Scientist: The target is a bacterial anti-sigma factor antagonist: MAGVEISIKMDGQIGIIAVAGSVDAHTVGDFDKKLKEVLAKTKSIIIDVAALEYIATAGLGALMASFNEVKKGGGNIILAGMSDKVKKVFDTMGFSKVFKIVGSVPEAKSAL

The starting minibinder is: MTVEELVKQGKKKEAIEKAKEEIKEIGNDKDAKIKYFKKLMSFAENREQAIAFTEVYAYALQNQ

Computed backbone of the complex, before any changes:
């Protein structure tokens, strides 16, 4: 089943989650599980979305829940490499006013 | 009762239904809806409730 590829890398205290493919009803469980894994380790998180093709409402829910947890703990989640297509979804939802969105993972590291 | 009071009393399902009604009453003002959504998230006591409040917000935007 095509869907989502998710990798996690720790760079010191920074958790970097790379998401490739689509976060939809079939794959959101995997996405949520990986978010929780990183949240257990750190509150300084980068989500590399350069290869993210699509994110459904349930995926946005998992993302916002993770952001809410991180912010309450004094951390942050920064999104890196967002495509114009996904950016339009975030703009429509008003989430571009919620998240810091940057062009690359190195830029996100500097912003943490 | 307010959403915050319902959450504090452990009435999580009722809090979600109240949030649906209140965000519907804001009408077609996206900035006000975003401000209300941030307030809801400040009330959330766990991940499942934060997800549920996000879905309330997303649904309200899709149906304006």
């Amino acid at each position: 089943m095509a869907g989502v590829e998710i990798s996690i890398k720790m760079d010191g205290q920074i958790g970097i989650i790379a998401v490739a493919g689509s976060v939809d009803a079939h794959t959101v469980g995997d996405f949520d599980k990986k978010l929780k894994e990183v949240l257990a380790k750190t509150k300084s998180i980068i989500i590399d979305v350069a290869a993210l093709e699509y994110i459904a409402t349930a995926g946005l829910g998992a993302l916002m829940a993770s952001f809410n947890e991180v912010k309450k703990g004094g951390g942050n989640i920064i999104l890196a490499g967002m495509s114009d297509k996904v950016k339009k979804v975030f703009d429509t939802m008003g989430f571009s006013k919620v998240f810091k969105i940057v062009g690359s993972v190195p830029e996100a590291k500097s912003a943490l | 009762m307010t959403v915050e009071e319902l959450v504090k009393q452990g009435k999580k399902k009722e809090a979600i239904e109240k949030a649906k009604e209140e965000i519907k009453e804001i009408g077609n003002d996206k900035d006000a809806k975003i401000k209300y959504f941030k307030k809801l998230m400040s009330f959330a006591e766990n991940r499942e409730q934060a997800i549920a409040f996000t879905e309330v917000y997303a649904y309200a935007l899709q149906n304006q």

Colleague: Every structure and binding outcome here comes from prediction rather than measurement.

Scientist: The binder's Lys38, in helix 3, only grazes the target's Lys97 and Val98. Is the variant with leucine in its place a stronger binder?

Colleague: Yes, it's predicted to be stronger, and it becomes the best design so far. Leucine just brushes the target's Val98, so the gain may come from removing a positive charge near the target's Lys97.

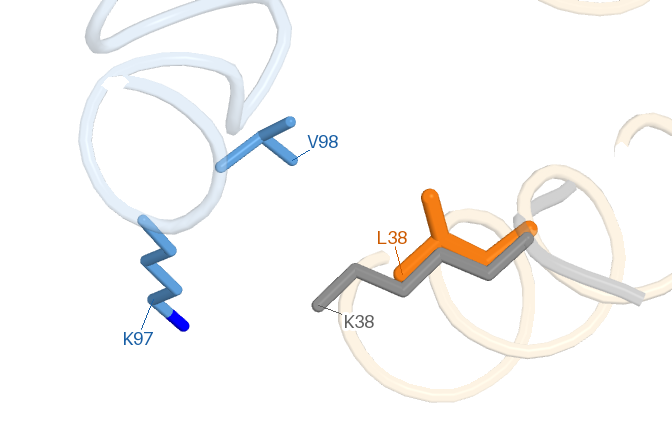
Leucine (orange) in place of binder Lys38 (gray), with target Lys97 and Val98 (blue). Dashes in these pictures mark polar contacts in a single prediction; the text follows the consensus of the predictions, so the two can differ.

Scientist: In helix 4, the binder's Thr54 rests on the target's Gly61 and Met64. Does valine in its place compromise binding relative to the best design so far?

Colleague: Yes, predicted binding suffers, so threonine stays. Valine adds contacts with the target's Leu60 and Phe95, but the binder's Lys30 and Met41 lose hydrogen bonds. Trading a hydroxyl for a methyl may shift how the binder sits.

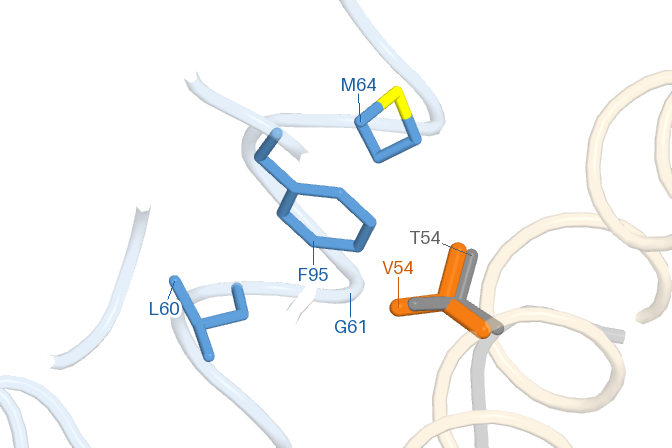
Valine in place of binder Thr54, with target Leu60, Gly61, Met64 and Phe95.

Scientist: Also in helix 4, Ala50 touches the target's Ala65, while Tyr57 lies against the target's Met93 and Phe95 and hydrogen-bonds to the Met93 backbone. What consequence do isoleucine in place of Ala50 and leucine in place of Tyr57 have?

Colleague: Modelled binding becomes weaker, and neither is kept. Isoleucine also reaches the target's Met64 and Asn68, but leucine gives up the hydrogen bond and Phe95. Losing tyrosine's ring and hydroxyl could be the cost, though either swap may contribute.

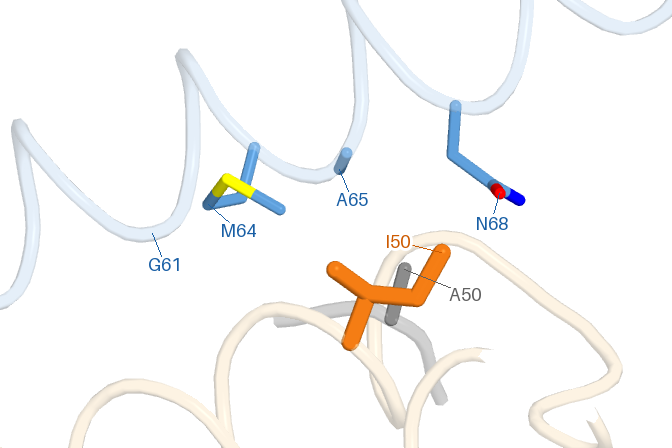
Isoleucine in place of binder Ala50, with target Met64, Ala65 and Asn68.

Scientist: The binder's Leu61, late in helix 4, leans on the target's Met93. What's methionine in its place likely to do to binding?

Colleague: Likely nothing; the prediction is about the same, and leucine stays. Methionine meets the same target residue, probably because it's similarly hydrophobic and flexible enough to fit.

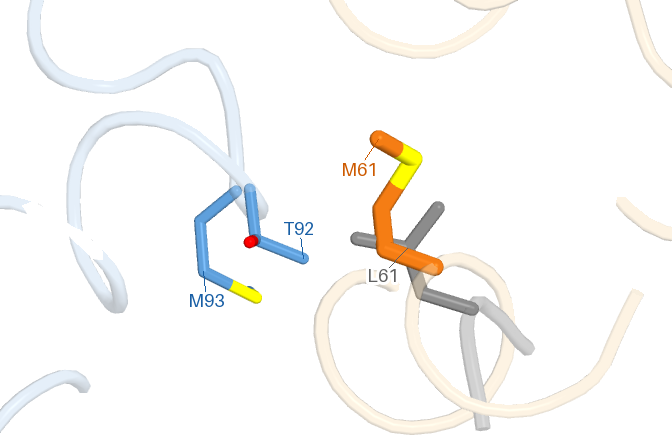
Methionine in place of binder Leu61, with target Thr92 and Met93.

Scientist: The binder's Arg47, early in helix 4, forms salt bridges with the target's Asp32 and Glu69, hydrogen-bonds to its Ser66 and Ala62 backbone, and touches its Lys36 and Ala65. Are tyrosine in place of Arg47 and valine in place of Ala50, beside that same Ala65, expected to increase affinity?

Colleague: No, a large decrease is expected, and both are dropped. Valine contacts the target's Gly61, Met64 and Ala65. Tyrosine lies against the target's Asp32 and Ala62 but makes none of arginine's polar links, which may explain the loss, although the swaps aren't separated here.

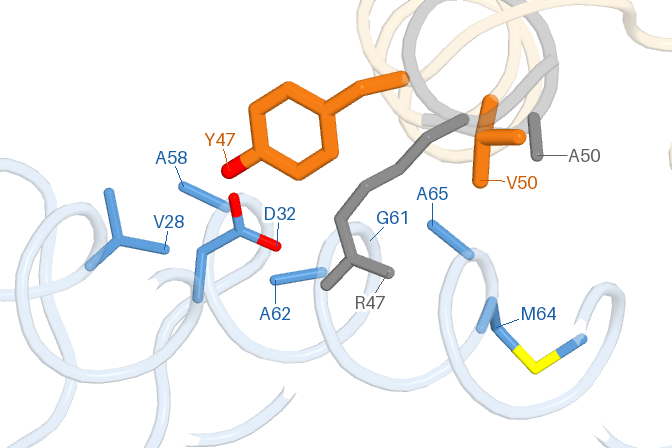
Tyrosine and valine in place of binder Arg47 and Ala50, with target Asp32, Ala62, Met64 and Ala65.

Scientist: Now valine in place of Ala50 comes with glutamine in place of Ile51. The old residues touch the target's Ala65 and Gly61, respectively. Is this variant a stronger binder?

Colleague: Yes, stronger by prediction, and both swaps carry forward. Valine spans the target's Met64, Ala65 and Asn68, while glutamine keeps the Gly61 contact. Valine may fill the space better, and glutamine may suit a partly exposed spot, but neither can take the credit alone.

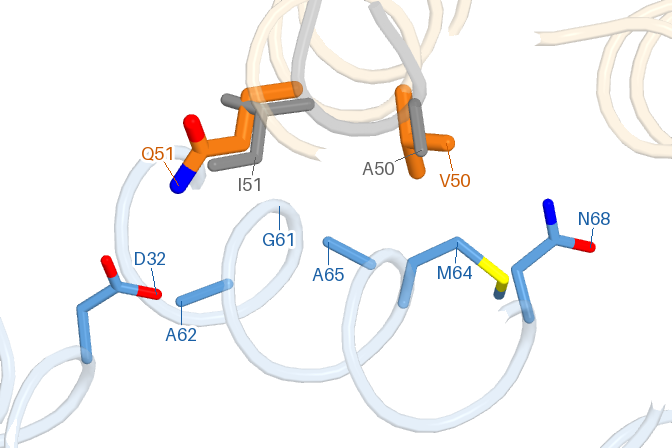
Valine and glutamine in place of binder Ala50 and Ile51, with target Gly61, Met64, Ala65 and Asn68.

Scientist: The binder's Ile34, in helix 3, sits on Gly94 in a target loop, and its Leu61 meets the target's Met93. Do phenylalanine in place of Ile34 and proline in place of Leu61 compromise binding?

Colleague: Yes, severely in the model, so neither stays. Phenylalanine extends to the target's Lys97 and Val98, but proline makes no lasting contact, and the binder's Lys30 and Met41 lose hydrogen bonds. Proline may disturb helix 4, and the bulky ring could also shift the fit.

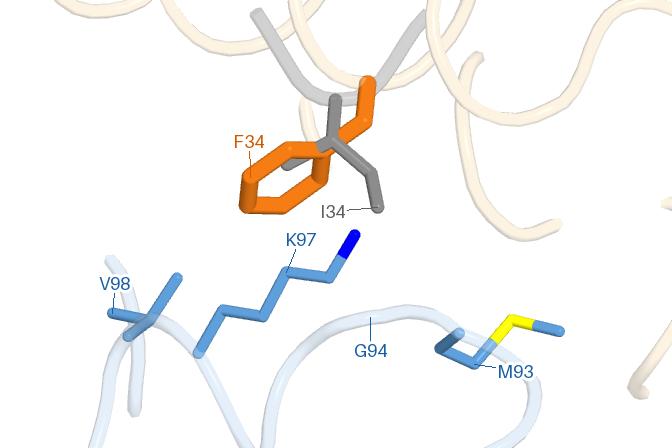
Phenylalanine in place of binder Ile34, with target Gly94, Lys97 and Val98.

Scientist: The binder's Met41, in helix 3, touches the target's Met64 and makes a backbone hydrogen bond to its Asn68. Glu55, in helix 4, rests on the target's Thr57. What consequence do phenylalanine in place of Met41 and lysine in place of Glu55 have?

Colleague: Computed binding becomes much weaker, and both are discarded. Phenylalanine keeps Met64 without the hydrogen bond, lysine only skims Thr57, and the binder's Ala44 loses its backbone hydrogen bond to the target's Lys72. Perhaps the rigid ring displaces that edge of the interface, though the charge reversal could matter too.

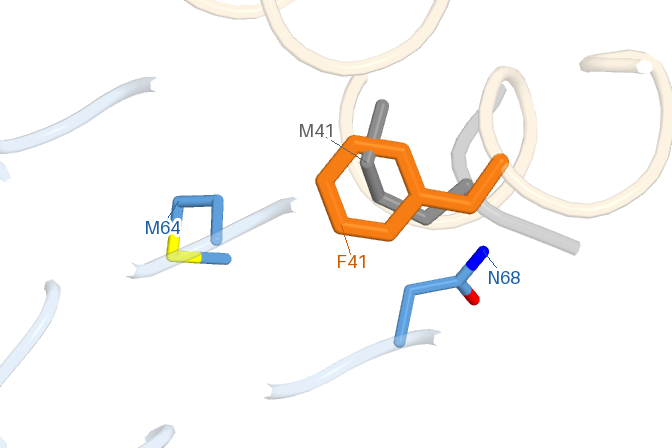
Phenylalanine in place of binder Met41, with target Met64 and Asn68.

Scientist: The binder's Ile34 contacts the target's Gly94, while Gln62, near the binder's end, hardly reaches the target's Thr57. What are leucine in place of Ile34 and alanine in place of Gln62 likely to do to binding?

Colleague: Likely enhance it, according to the prediction, making this the best design so far. Leucine lies against both Gly94 and Lys97 of the target, while alanine has no stable contact. Leucine's shape may fit better, and both new residues favor helices, so either could help.

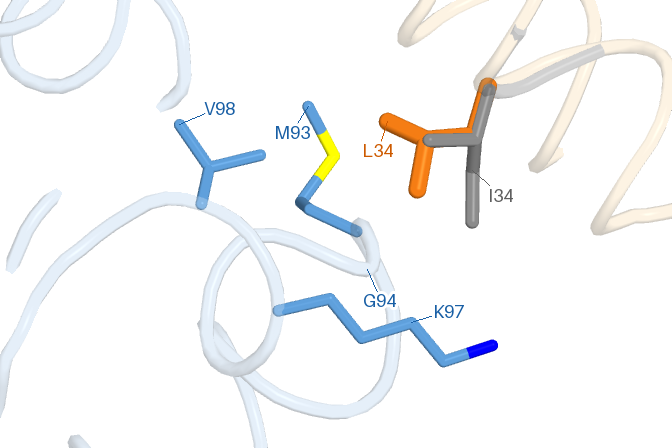
Leucine in place of binder Ile34, with target Gly94 and Lys97.

Scientist: Is phenylalanine in place of the binder's Leu61, which still rests on the target's Met93, expected to increase affinity?

Colleague: No, a large decrease is expected, so leucine remains. The ring keeps Met93 and adds the target's Thr92, so the contacts don't explain the drop. It may be too bulky or rigid for a site that accepts methionine.

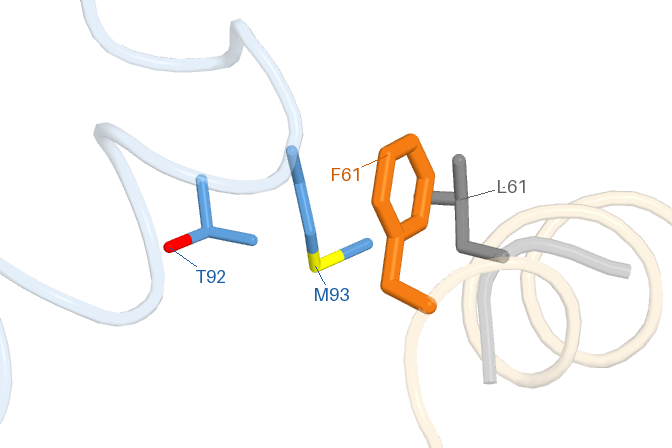
Phenylalanine in place of binder Leu61, with target Thr92 and Met93.

Scientist: The binder's Asp31, in helix 3, forms a salt bridge with the target's Lys97, as Arg47 does with the target's Asp32 and Glu69. Is the variant with glutamate in place of Asp31 and tyrosine in place of Arg47 a stronger binder?

Colleague: No, it's predicted to be far weaker and is set aside. Glutamate preserves its salt bridge, whereas tyrosine merely lies against the target's Asp32, Ala62 and Ala65. Both variants with this tyrosine fare badly, which casts suspicion on losing arginine.

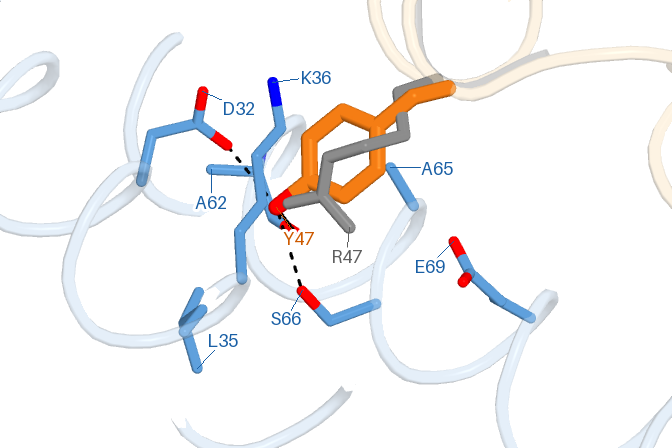
Tyrosine in place of binder Arg47, with target Asp32, Ala62, Ala65 and Glu69.

Scientist: Take the binder's Arg47 again, with its salt bridges and hydrogen bonds, and Leu61, against the target's Met93. Do asparagine in place of Arg47 and valine in place of Leu61 compromise binding?

Colleague: Yes, modelled binding falls sharply, and neither is kept. Asparagine retains only the target's Ala65, and valine touches the target's Thr92 instead of Met93. Both may be too short to reach the original partners.

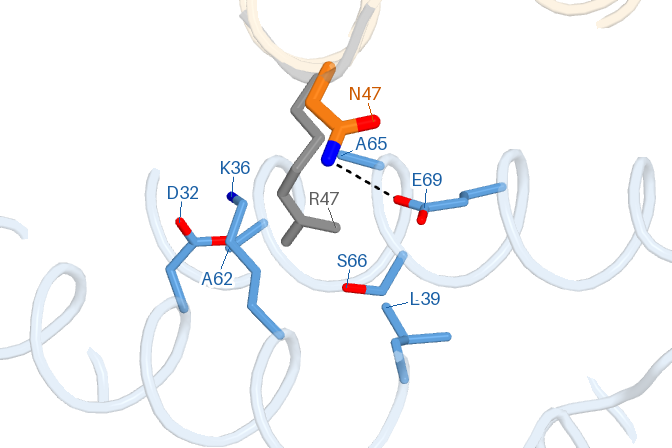
Asparagine in place of binder Arg47, with target Asp32, Ala65, Ser66 and Glu69.

Scientist: The binder's Ser42, in helix 3, grazes the target's Lys72, and its Glu55 sits against the target's Thr57. What consequence do threonine in place of Ser42 and arginine in place of Glu55 have?

Colleague: Essentially none; predicted binding is about unchanged, and the best design so far stands. Threonine and arginine only brush those same partners. Both positions seem peripheral, since even a charge reversal is tolerated here.

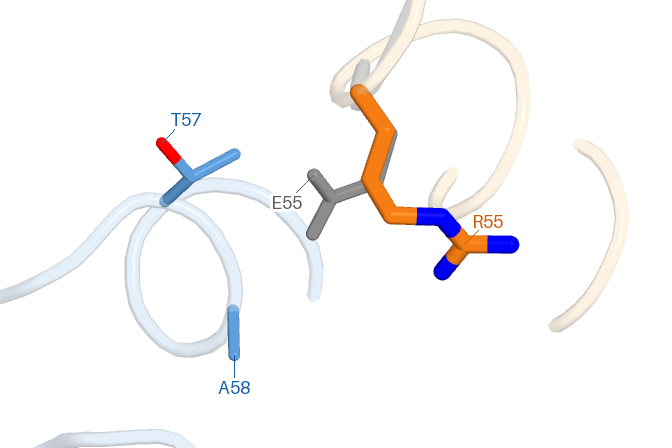
Arginine in place of binder Glu55, with target Thr57 and Ala58.

Scientist: The binder's Val50 covers the target's Met64, Ala65 and Asn68, a helical turn from the salt-bridging Arg47. What are glycine in place of Arg47 and leucine in place of Val50 likely to do to binding?

Colleague: Likely diminish it greatly, by the prediction, so both are dropped. Glycine scarcely reaches the target's Ala65, which is also leucine's only remaining partner. Glycine removes the polar network and may loosen the helix, while leucine may fit less snugly than valine.

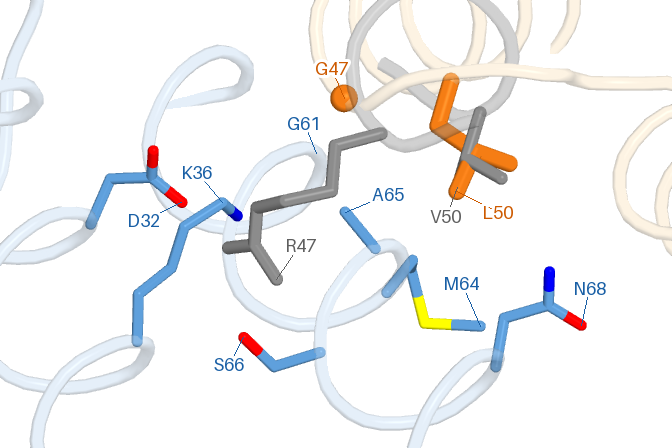
Glycine and leucine in place of binder Arg47 and Val50, with target Asp32, Met64, Ala65 and Asn68.

Scientist: Is isoleucine in place of the binder's Arg47, the partner of the target's Asp32 and Glu69, expected to increase affinity as a lone swap?

Colleague: No, a large decrease is expected, and arginine stays. Isoleucine touches the target's Asp32 and Ala65 but forms no salt bridges or hydrogen bonds with them. This variant isolates the position and suggests that hydrophobic contact can't replace arginine's charge and reach.

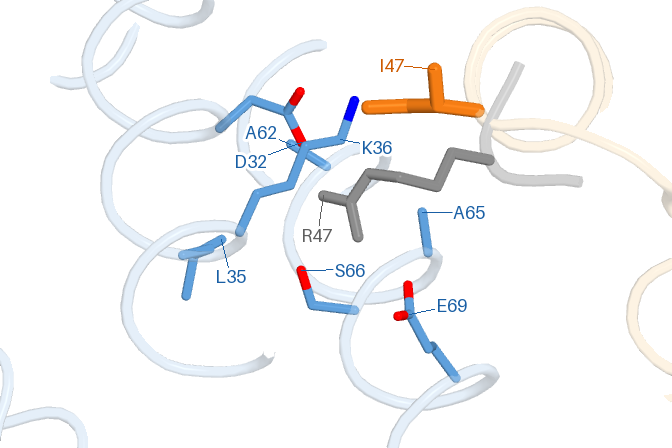
Isoleucine in place of binder Arg47, with target Asp32, Ala65, Ser66 and Glu69.

Scientist: The binder's Phe37, in helix 3, nestles against the target's Met64 and Phe95, and its Tyr57 engages the target's Met93 and Phe95. Is the variant with arginine in place of Phe37 and glutamate in place of Tyr57 a stronger binder?

Colleague: No, it's computed to be far weaker and isn't kept. The model can't place the binder reliably, so the new contacts are unknown. Putting charges against a hydrophobic patch is probably costly, though each swap's share is unclear.

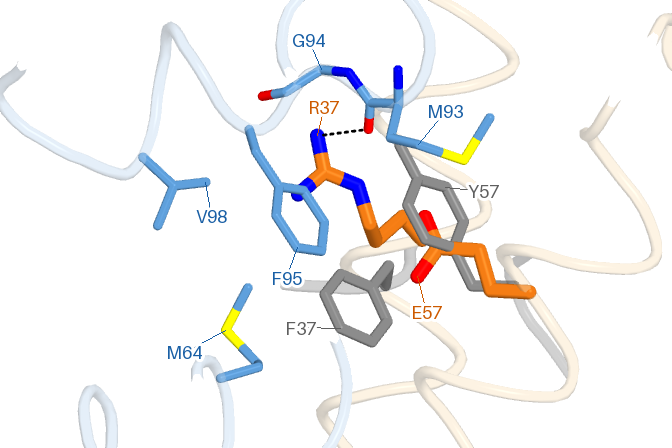
Arginine and glutamate in place of binder Phe37 and Tyr57, with target Met64, Met93 and Phe95.

Scientist: Does serine in place of the binder's Glu55, which lies on the target's Thr57, compromise binding?

Colleague: No, its predicted binding roughly matches the best design so far, which keeps glutamate. Serine makes only glancing contact with Thr57, suggesting that this interaction contributes little.

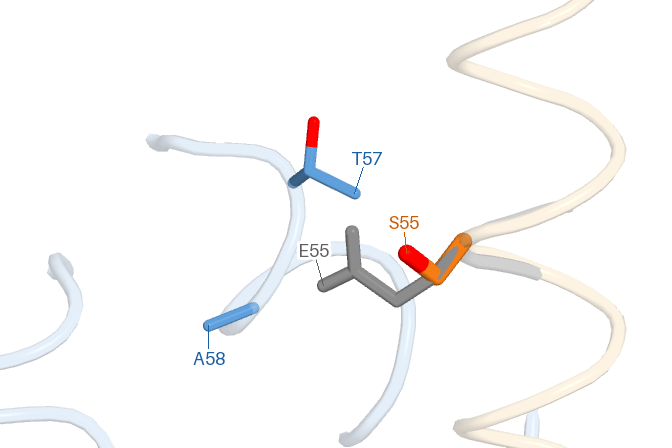
Serine in place of binder Glu55, with target Thr57 and Ala58.

Scientist: The binder's Leu34 rests on the target's Gly94 and Lys97. What consequence does alanine in its place have?

Colleague: Predicted binding becomes much weaker, so leucine stays. Alanine holds no persistent contact, the binder's Asp31 loses its salt bridge, its Leu38 leaves the target's Val98, and its Met41 loses the backbone hydrogen bond. Leucine's bulk probably helps seat helix 3.

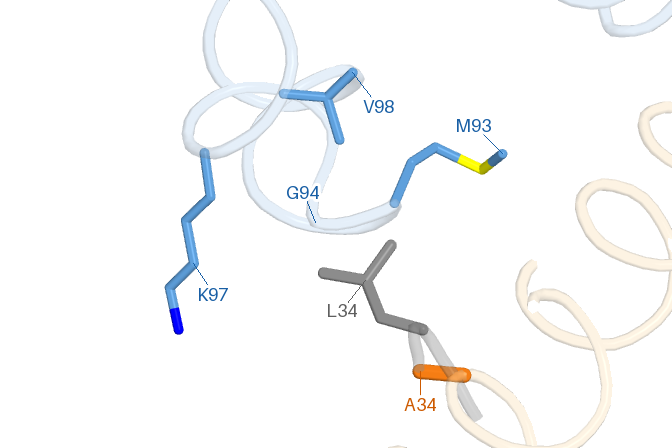
Alanine in place of binder Leu34, with target Gly94, Lys97 and Val98.

Scientist: Which design is best overall?

Colleague: The one with leucine in place of both Ile34 and Lys38, valine in place of Ala50, glutamine in place of Ile51 and alanine in place of Gln62. It's predicted to bind far better than the start, with a confidently modelled interface.

Its sequence is: MTVEELVKQGKKKEAIEKAKEEIKEIGNDKDAKLKYFLKLMSFAENREQVQAFTEVYAYALANQ

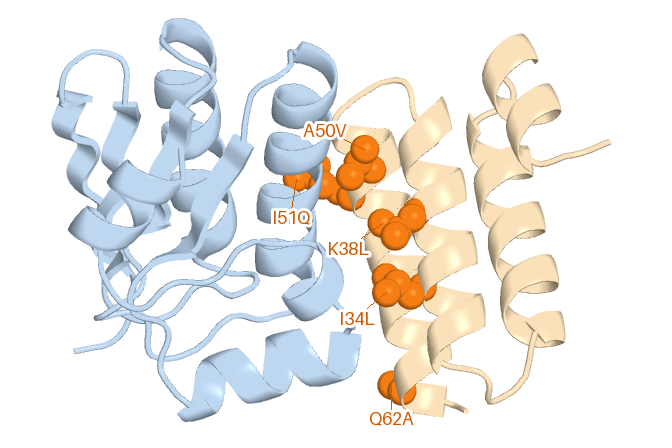
The final complex, with the target pale blue, the binder pale orange and side chains that differ from the start as orange spheres.

Scientist: So what does this target want from a binder?

Colleague: The predictions favor arginine at binder position 47, bridging the target's Asp32 and Glu69, beside a hydrophobic face covering the target's Met64, Met93 and Phe95. On that face they favor the binder's aromatic Phe37 and Tyr57, flexible Met41 and compact Val50, though the evidence for these comes from paired swaps. Binder position 61 suits leucine or methionine, and position 54 prefers threonine to valine. Leucines at 34 and 38 suit the target's Gly94, Lys97 and Val98, while binder positions 42 and 55 look tolerant.

They disfavor replacing the binder's Arg47, putting charges in place of its aromatic pair, shrinking position 34 to alanine, or placing phenylalanine, and probably proline, at 61. Extra contacts alone don't ensure better predicted binding, particularly when hydrogen bonds are lost elsewhere.